Student: The target is an SH3 domain-containing protein from Betaproteobacteria, possibly just one domain of it: MKSRVFNFCHWLVPVATALSVTSGAAHADFRQTSADATIAFEGPSAKATRQYLYSRGTPVEVVVQIEGWLKVRDAMGALSWVEKKALTDRTNVQIKSPTADALATPDAASAIVFRAESGVLLTLVTPQPPNAGAWAQVRHRDGQVGFVRMDALFGL

The starting design is a 65-residue minibinder: MKVKVKKIPKIKKTLPGGYTVEFKGGKWKLSKDADKGSEEELKKTLEKLQKKVEKLKKQIVTVKQ

Predicted complex (target, then binder):
């Protein structure tokens, strides 16, 4: 029996726990607003100060859940509270960088189809094409389709 | 122009009672606590402002064409 057996057991206990729990399952919890105007509050109460209003289809990251309320982070990093019933499954992403280019192929050298400013909402194409790498294929409301770097997008 | 630019309109408006609303970054920010009365009244005000946003988006596209 080699001394490596002890190192193997030590290594596997912490790594196995992490791997068995996080293998392919650890993703941020993104949802989106379902109504034309979604009120976001400073606290988990309808009597709390109203901070923001979100347009329909705005992606948000759920960071805290309590009965009937979700604390959410938006594309710009702002935190607020929304009613759980105000959110639905995420189908959109949002430009979080100052600007981003949507390219014809998932290749930095390919032609620019359109350019988008911060806050622009895009539909994530489902399913994503194979071999997109660090690019996501998205569709703008005007029908244009292109590939945007994942690091410019909020909601993935 | 070779490439169309998708923009988010920027709007800042003062409402009666001294409240300010600003559309920036894809959301409306309230710079003062809005009237805690009827949610319906707040929604109606924002629906009107949202229509202005859509008009401005349309005008921006026309200029670029």
């Amino acid at each position: 029996m080699k001394s490596r057996v002890f190192n193997f057991c030590h290594w596997l206990v912490p790594v196995a726990t992490a791997l068995s729990v996080t293998s392919g399952a650890a993703h941020a919890d993104f949802r989106q607003t379902s109504a034309d105007a979604t009120i976001a509050f400073e606290g988990p109460s309808a009597k709390a100060t109203r901070q923001y209003l979100y347009s329909r289809g705005t992606p948000v990251e759920v960071v805290v859940q309590i009965e009937g309320w979700l604390k959410v982070r938006d594309a710009m990093g702002a935190l607020s509270w929304v009613e759980k019933k105000a959110l639905t499954d995420r189908t959109n992403v949002q430009i979080k960088s100052p600007t981003a280019d949507a390219l014809a192929t998932p290749d930095a050298a390919s032609a620019i189809v359109f350019r988008a400013e911060s806050g622009v909402l895009l539909t994530l194409v489902t399913p994503q094409p194979p071999n997109a790498g660090a690019w996501a294929q998205v569709r703008h409301r005007d029908g244009q389709v292109g590939f945007v770097r994942m690091d410019a997008l909020f909601g993935l | 122009m070779k490439v169309k630019v998708k923009k988010i309109p920027k709007i800042k408006k003062t409402l009666p009672g001294g409240y300010t609303v600003e559309f920036k970054g894809g959301k409306w920010k309230l710079s003062k606590d809005a009237d805690k009365g009827s949610e319906e009244e707040l929604k109606k005000t924002l629906e009107k402002l949202q229509k202005k946003v859509e008009k401005l988006k349309k005008q921006i596209v026309t200029v670029k064409q």

How does it sit on the target?

Tutor: It has no reliable placement. All structures and binding effects here are computed rather than measured, so they may be mistaken.

Student: Then binder loop residue Lys7 has no assignable partner. Is Lys7Tyr enhancing, neutral or detrimental?

Tutor: Neutral, by prediction. The placement stays uncertain, and the start remains the running best.

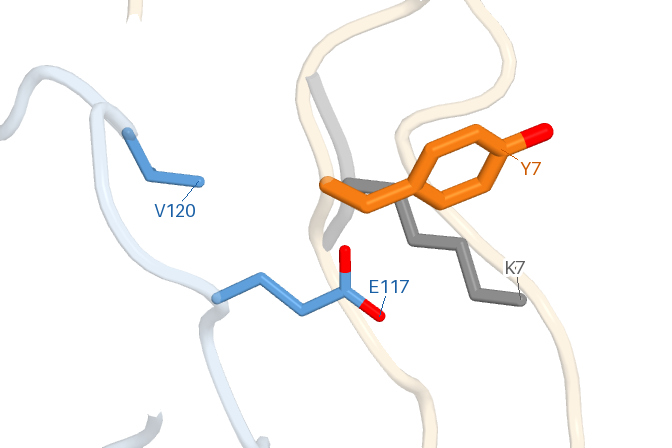
Lys7Tyr, with the old side chain gray, the new one orange, and target residues Glu117 and Val120 blue. Throughout, dashed lines are the polar contacts of just the one model drawn; the text follows the consensus of the predictions, so the two can differ.

Student: Does Leu42Met, at an equally unplaced position in the binder's second helix, enhance binding?

Tutor: No, predicted binding is unaltered, and no clear pose emerges.

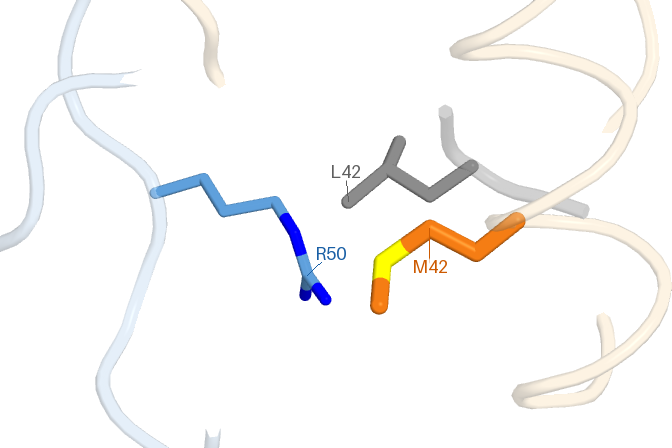
Leu42Met with target Arg50, the old binder laid onto the new pose.

Student: Briefly, what about Leu30His, in the binder's fourth strand, again without known partners?

Tutor: It impairs predicted binding. With neither pose dependable, contacts cannot say why.

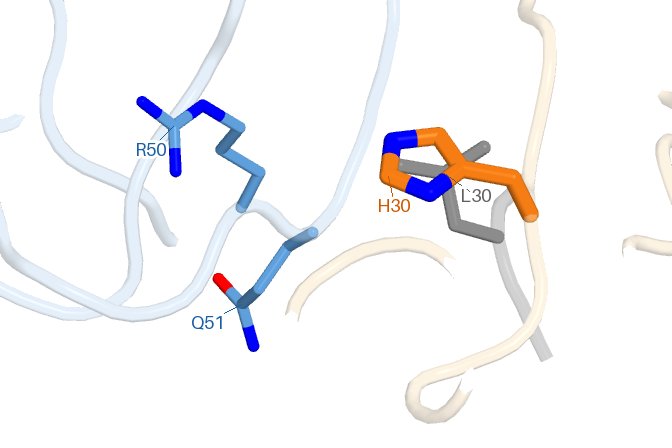
Leu30His with target Arg50 and Gln51.

Student: Val3Arg/Ile8Val changes the binder's first strand and a loop, both with unsettled contacts. How would you classify it?

Tutor: As neutral in the predictions. The pose is still unresolved, and neither swap is kept.

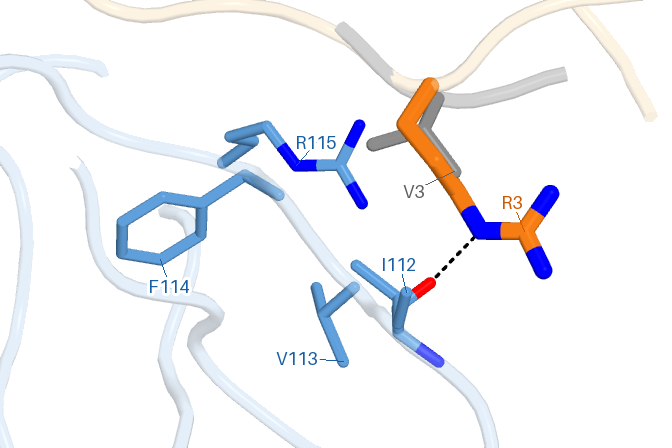
Val3Arg with target Ile112, Val113, Phe114 and Arg115.

Student: Lys6, in that first strand, also lacks a defined partner. Does Lys6Tyr enhance binding?

Tutor: Yes, predicted binding improves greatly, and a definite pose appears. The tyrosine lies against target Phe114, Ala116, Val120, His140 and Asp142 and hydrogen-bonds to Asp142 and Gln144, while its backbone pairs with target Arg115 and Glu117. The ring probably fills a largely nonpolar patch as its hydroxyl satisfies the polar rim, a combination lysine cannot offer. This mutant becomes the running best.

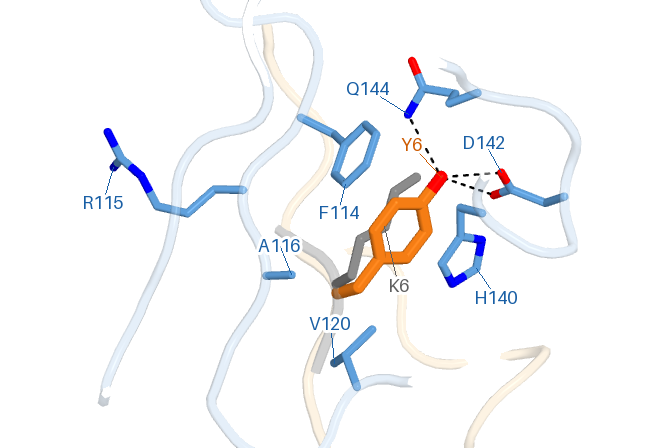
Lys6Tyr with target Phe114, Arg115, Ala116, Val120, His140, Asp142 and Gln144.

Student: Binder loop residue Ile8 now rests on target Gly119 and Val120. What does Ile8Met do for binding?

Tutor: Essentially nothing is predicted to change. Methionine keeps both contacts and adds a backbone hydrogen bond to target Glu117, but the running best retains isoleucine.

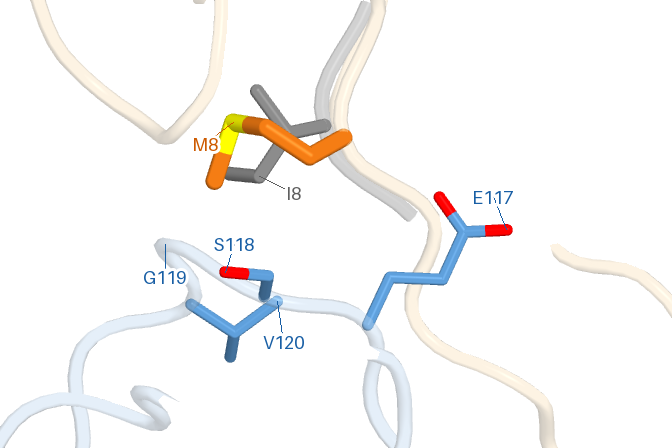
Ile8Met with target Glu117, Ser118, Gly119 and Val120.

Student: Ile8Met/Lys57Glu pairs that swap with one in the second helix, where Lys57 has no stable target contact. Enhancing, neutral or detrimental?

Tutor: Strongly enhancing, as modelled. Met8 behaves as before, while Glu57 hydrogen-bonds to target His140 and forms a salt bridge with target Arg141. Binder Leu30 and Leu42 also gain contact with target Leu53, and binder Lys43 with target Ala37. Since Ile8Met alone is neutral, the charge reversal likely drives the gain by facing arginine with an acid. Both swaps carry forward.

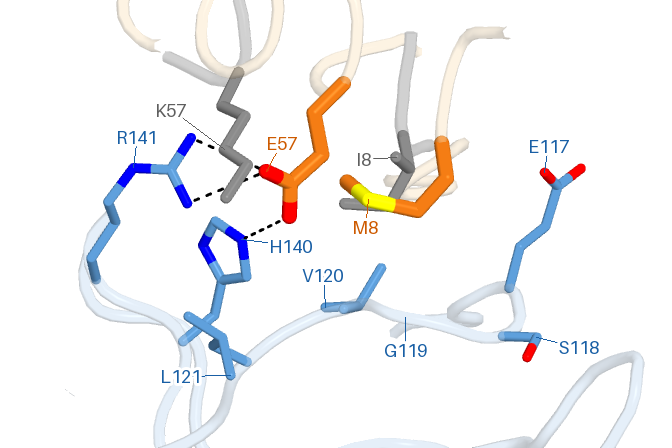
Ile8Met/Lys57Glu with target residues including Glu117, Val120, His140 and Arg141.

Student: Lys27, in the binder's fourth strand, touches target Tyr52 and Tyr54 and forms a salt bridge with Asp74. Does Lys27Leu enhance binding?

Tutor: No, it reduces predicted binding. Leucine touches target Tyr54, Asp74 and Met76 but loses Tyr52 and the salt bridge. Lysine seems to suit this spot because its chain can lie along the rings while its charge meets the acid.

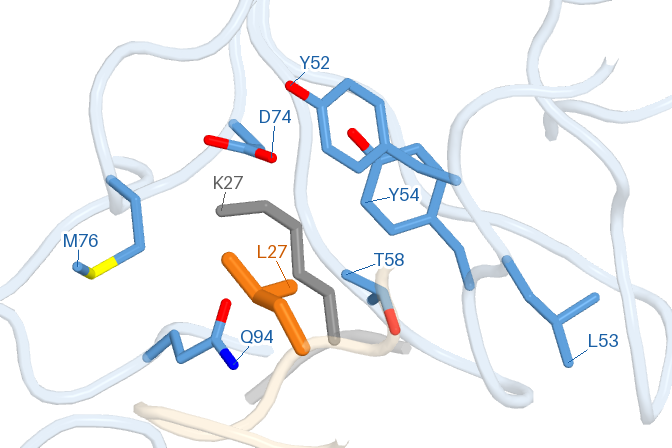
Lys27Leu with target residues including Tyr52, Tyr54, Asp74 and Met76.

Student: Lys43, in the binder's second helix, sits against target Ala37 and Ile39. Briefly, Lys43Trp and binding?

Tutor: A large predicted loss. Tryptophan keeps target Ile39 and trades Ala37 for Arg50, Tyr52 and Leu53. Binder Tyr6 and Gln50 gain hydrogen bonds, but binder Leu30 loses its contact with target Arg50 and its backbone pairing with Gln51, and binder Lys27 loses packing against target Asp74. The bulky ring may be crowding the fourth strand out of place.

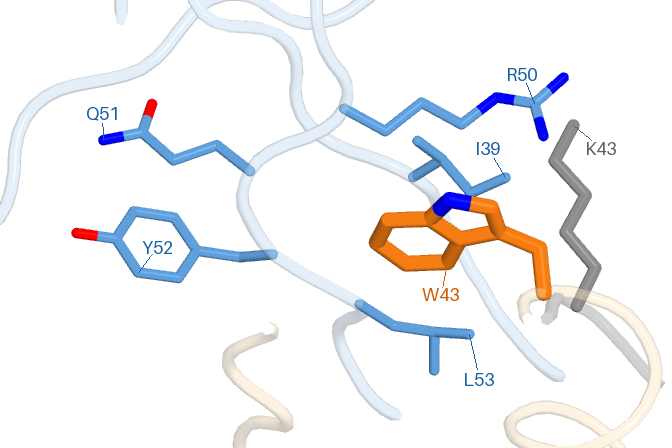
Lys43Trp with target Ile39, Arg50, Gln51, Tyr52 and Leu53, the old binder laid onto the new pose.

Student: In the running best, binder Leu30 nestles against target Arg50, Gln51, Tyr52 and Leu53, pairing backbones with Gln51. How would you classify Leu30His here?

Tutor: As severely detrimental to predicted affinity. Histidine keeps the backbone pairing but packs only against target Tyr52. Binder Lys27 and Leu46 also lose packing against target Asp74 and Ala37, respectively. A flat, polar ring probably fits poorly where leucine sits.

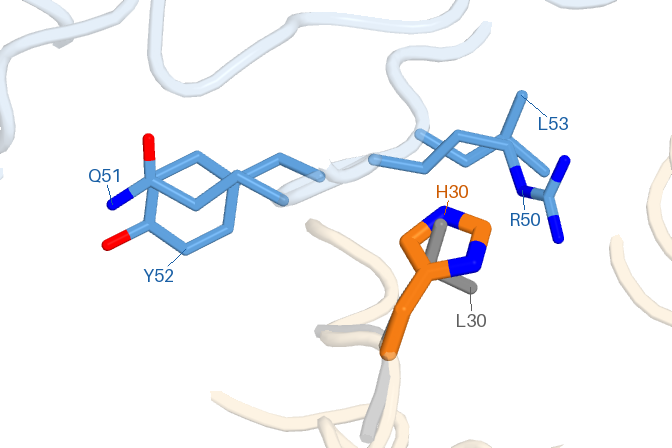
Leu30His with target Arg50, Gln51, Tyr52 and Leu53.

Student: Binder loop residue Ser38 only grazes target Arg50. Does Ser38Glu enhance binding?

Tutor: No, binding is expected to weaken. The glutamate finds no lasting partner. Binder Asp33 instead engages target Thr49 and forms a salt bridge with Arg50, while binder Leu30 loses packing against target Gln51 and Tyr52, and binder Asp35 against target Thr49. That rearrangement apparently costs more than it returns.

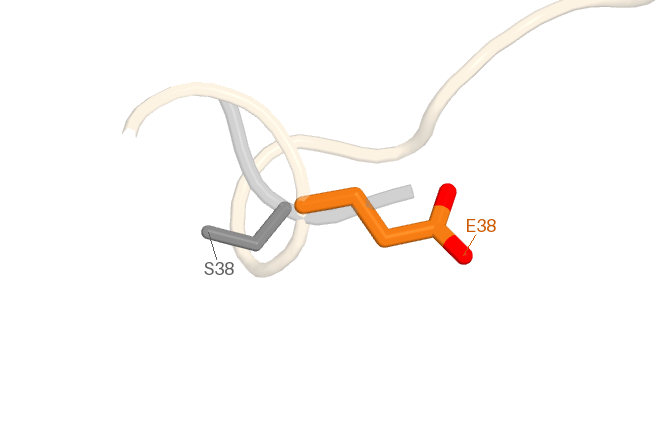
Ser38Glu, with no target residue close enough to be drawn.

Student: Back to binder Leu30, on the target stretch from Arg50 to Leu53. What does Leu30Met do?

Tutor: It impairs computed binding. Methionine keeps the same partners and backbone pairing, so the contacts do not explain the loss. Its greater flexibility might carry a cost.

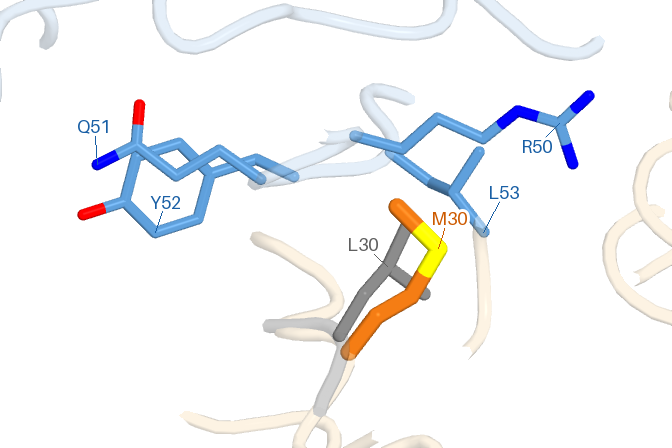
Leu30Met with target Arg50, Gln51, Tyr52 and Leu53.

Student: Lys4, in the binder's first strand, pairs backbones with target Arg115, forms a salt bridge with Asp142 and touches Gln144. Is Lys4Arg enhancing, neutral or detrimental?

Tutor: Neutral, as predicted. Arginine loses the Gln144 contact but preserves the pairing and salt bridge, so the two bases seem interchangeable. The running best stands.

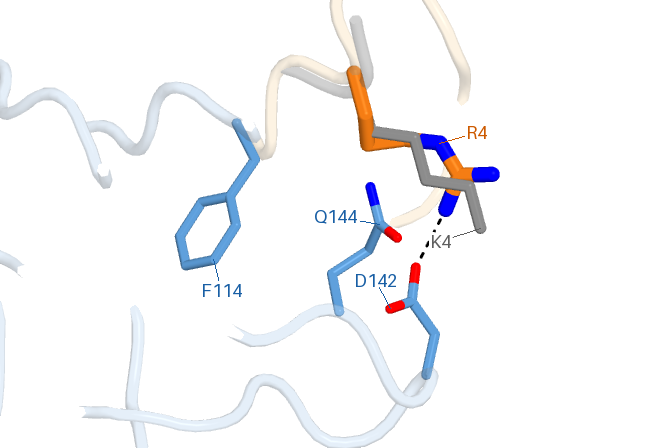
Lys4Arg with target Phe114, Asp142 and Gln144.

Student: Does Leu30Gln, replacing the binder leucine that lies along target Arg50 to Leu53, enhance binding?

Tutor: No, predicted binding falls sharply. Glutamine merely brushes target Arg50 and Gln51. Binder Asp35 loses contacts with target Thr49 and Arg50, and binder Lys27 its packing against target Asp74. Alongside histidine and methionine, this suggests that the site needs a nonpolar side chain, preferably with leucine's shape.

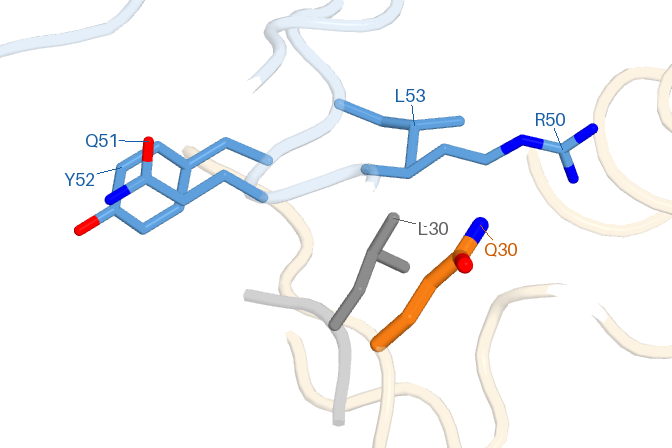
Leu30Gln with target Arg50, Gln51, Tyr52 and Leu53.

Student: Binder Glu57 engages target His140 and Arg141. Briefly, Glu57Gln and binding?

Tutor: It impairs modelled binding. Glutamine loses both interactions and just skims target Val120. Binder Lys7 gains a salt bridge with target Glu117, while binder Ala34 loses its backbone hydrogen bond to target Arg50. Glutamine is about glutamate's size, so the negative charge is probably what matters.

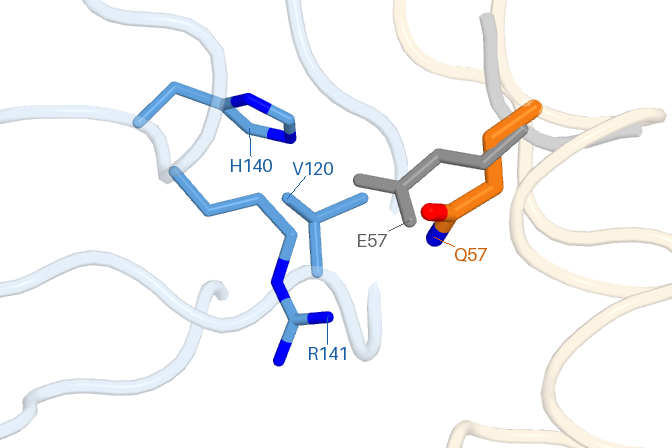
Glu57Gln with target Val120, His140 and Arg141.

Student: How would you classify Lys4Val, given that binder lysine's contacts with target Arg115, Asp142 and Gln144?

Tutor: As enhancing, by prediction. Valine keeps only the backbone pairing with Arg115, while binder Lys58 comes to rest against target Asp142. Beta-branched residues favor strands, so valine may steady the pairing enough to outweigh the lost salt bridge. This mutant becomes the running best.

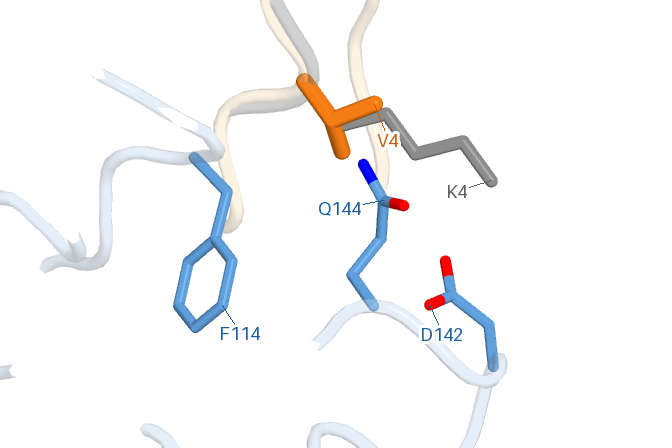
Lys4Val with target Phe114, Asp142 and Gln144.

Student: Binder loop residue Gly37 makes a backbone hydrogen bond to target Arg50. Does Gly37Val enhance binding?

Tutor: Yes, it enhances predicted binding. The hydrogen bond persists, and binder Leu42 shifts from target Leu53 to Arg50. Valine adds no contact of its own, so the reason is unclear, though it may stiffen the loop. The swap is kept.

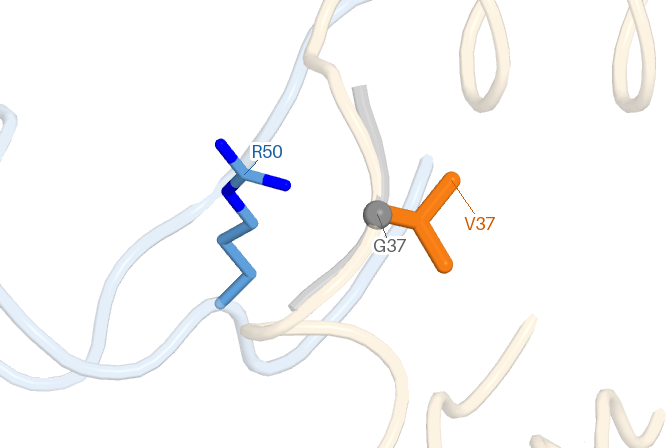
Gly37Val with target Arg50.

Student: Which design is best overall?

Tutor: Lys4Val/Lys6Tyr/Ile8Met/Gly37Val/Lys57Glu, predicted to bind far better than the start and with a well-defined interface: MKVVVYKMPKIKKTLPGGYTVEFKGGKWKLSKDADKVSEEELKKTLEKLQKKVEKLEKQIVTVKQ

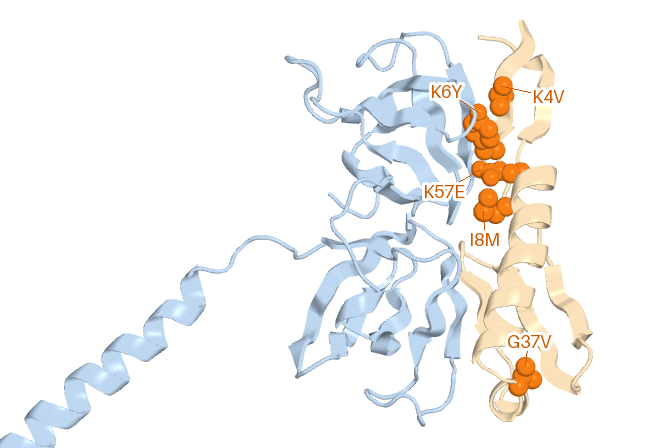
The whole final complex, target pale blue and binder pale orange, with side chains that differ from the start as orange spheres.

Student: What does this target want from a binder?

Tutor: The predictions favor backbone pairing at two sites, each supported by fitted side chains. At one, binder Val4 and Tyr6 pair along target Arg115 and Glu117. Position 4 does best with strand-favoring valine, position 6 with an aromatic ring whose hydroxyl reaches target Asp142, and nearby position 57 with an acid facing target His140 and Arg141. Position 8 accepts isoleucine or methionine.

At the other, binder Trp28 and Leu30 pair with target Leu53 and Gln51. Here the predictions favor nonpolar leucine at binder position 30, a long positive side chain at 27 for target Asp74, and valine over glycine at 37. They disfavor polar residues or methionine at 30, removing the charge at 27 or 57, bulky tryptophan at 43, and glutamate at 38.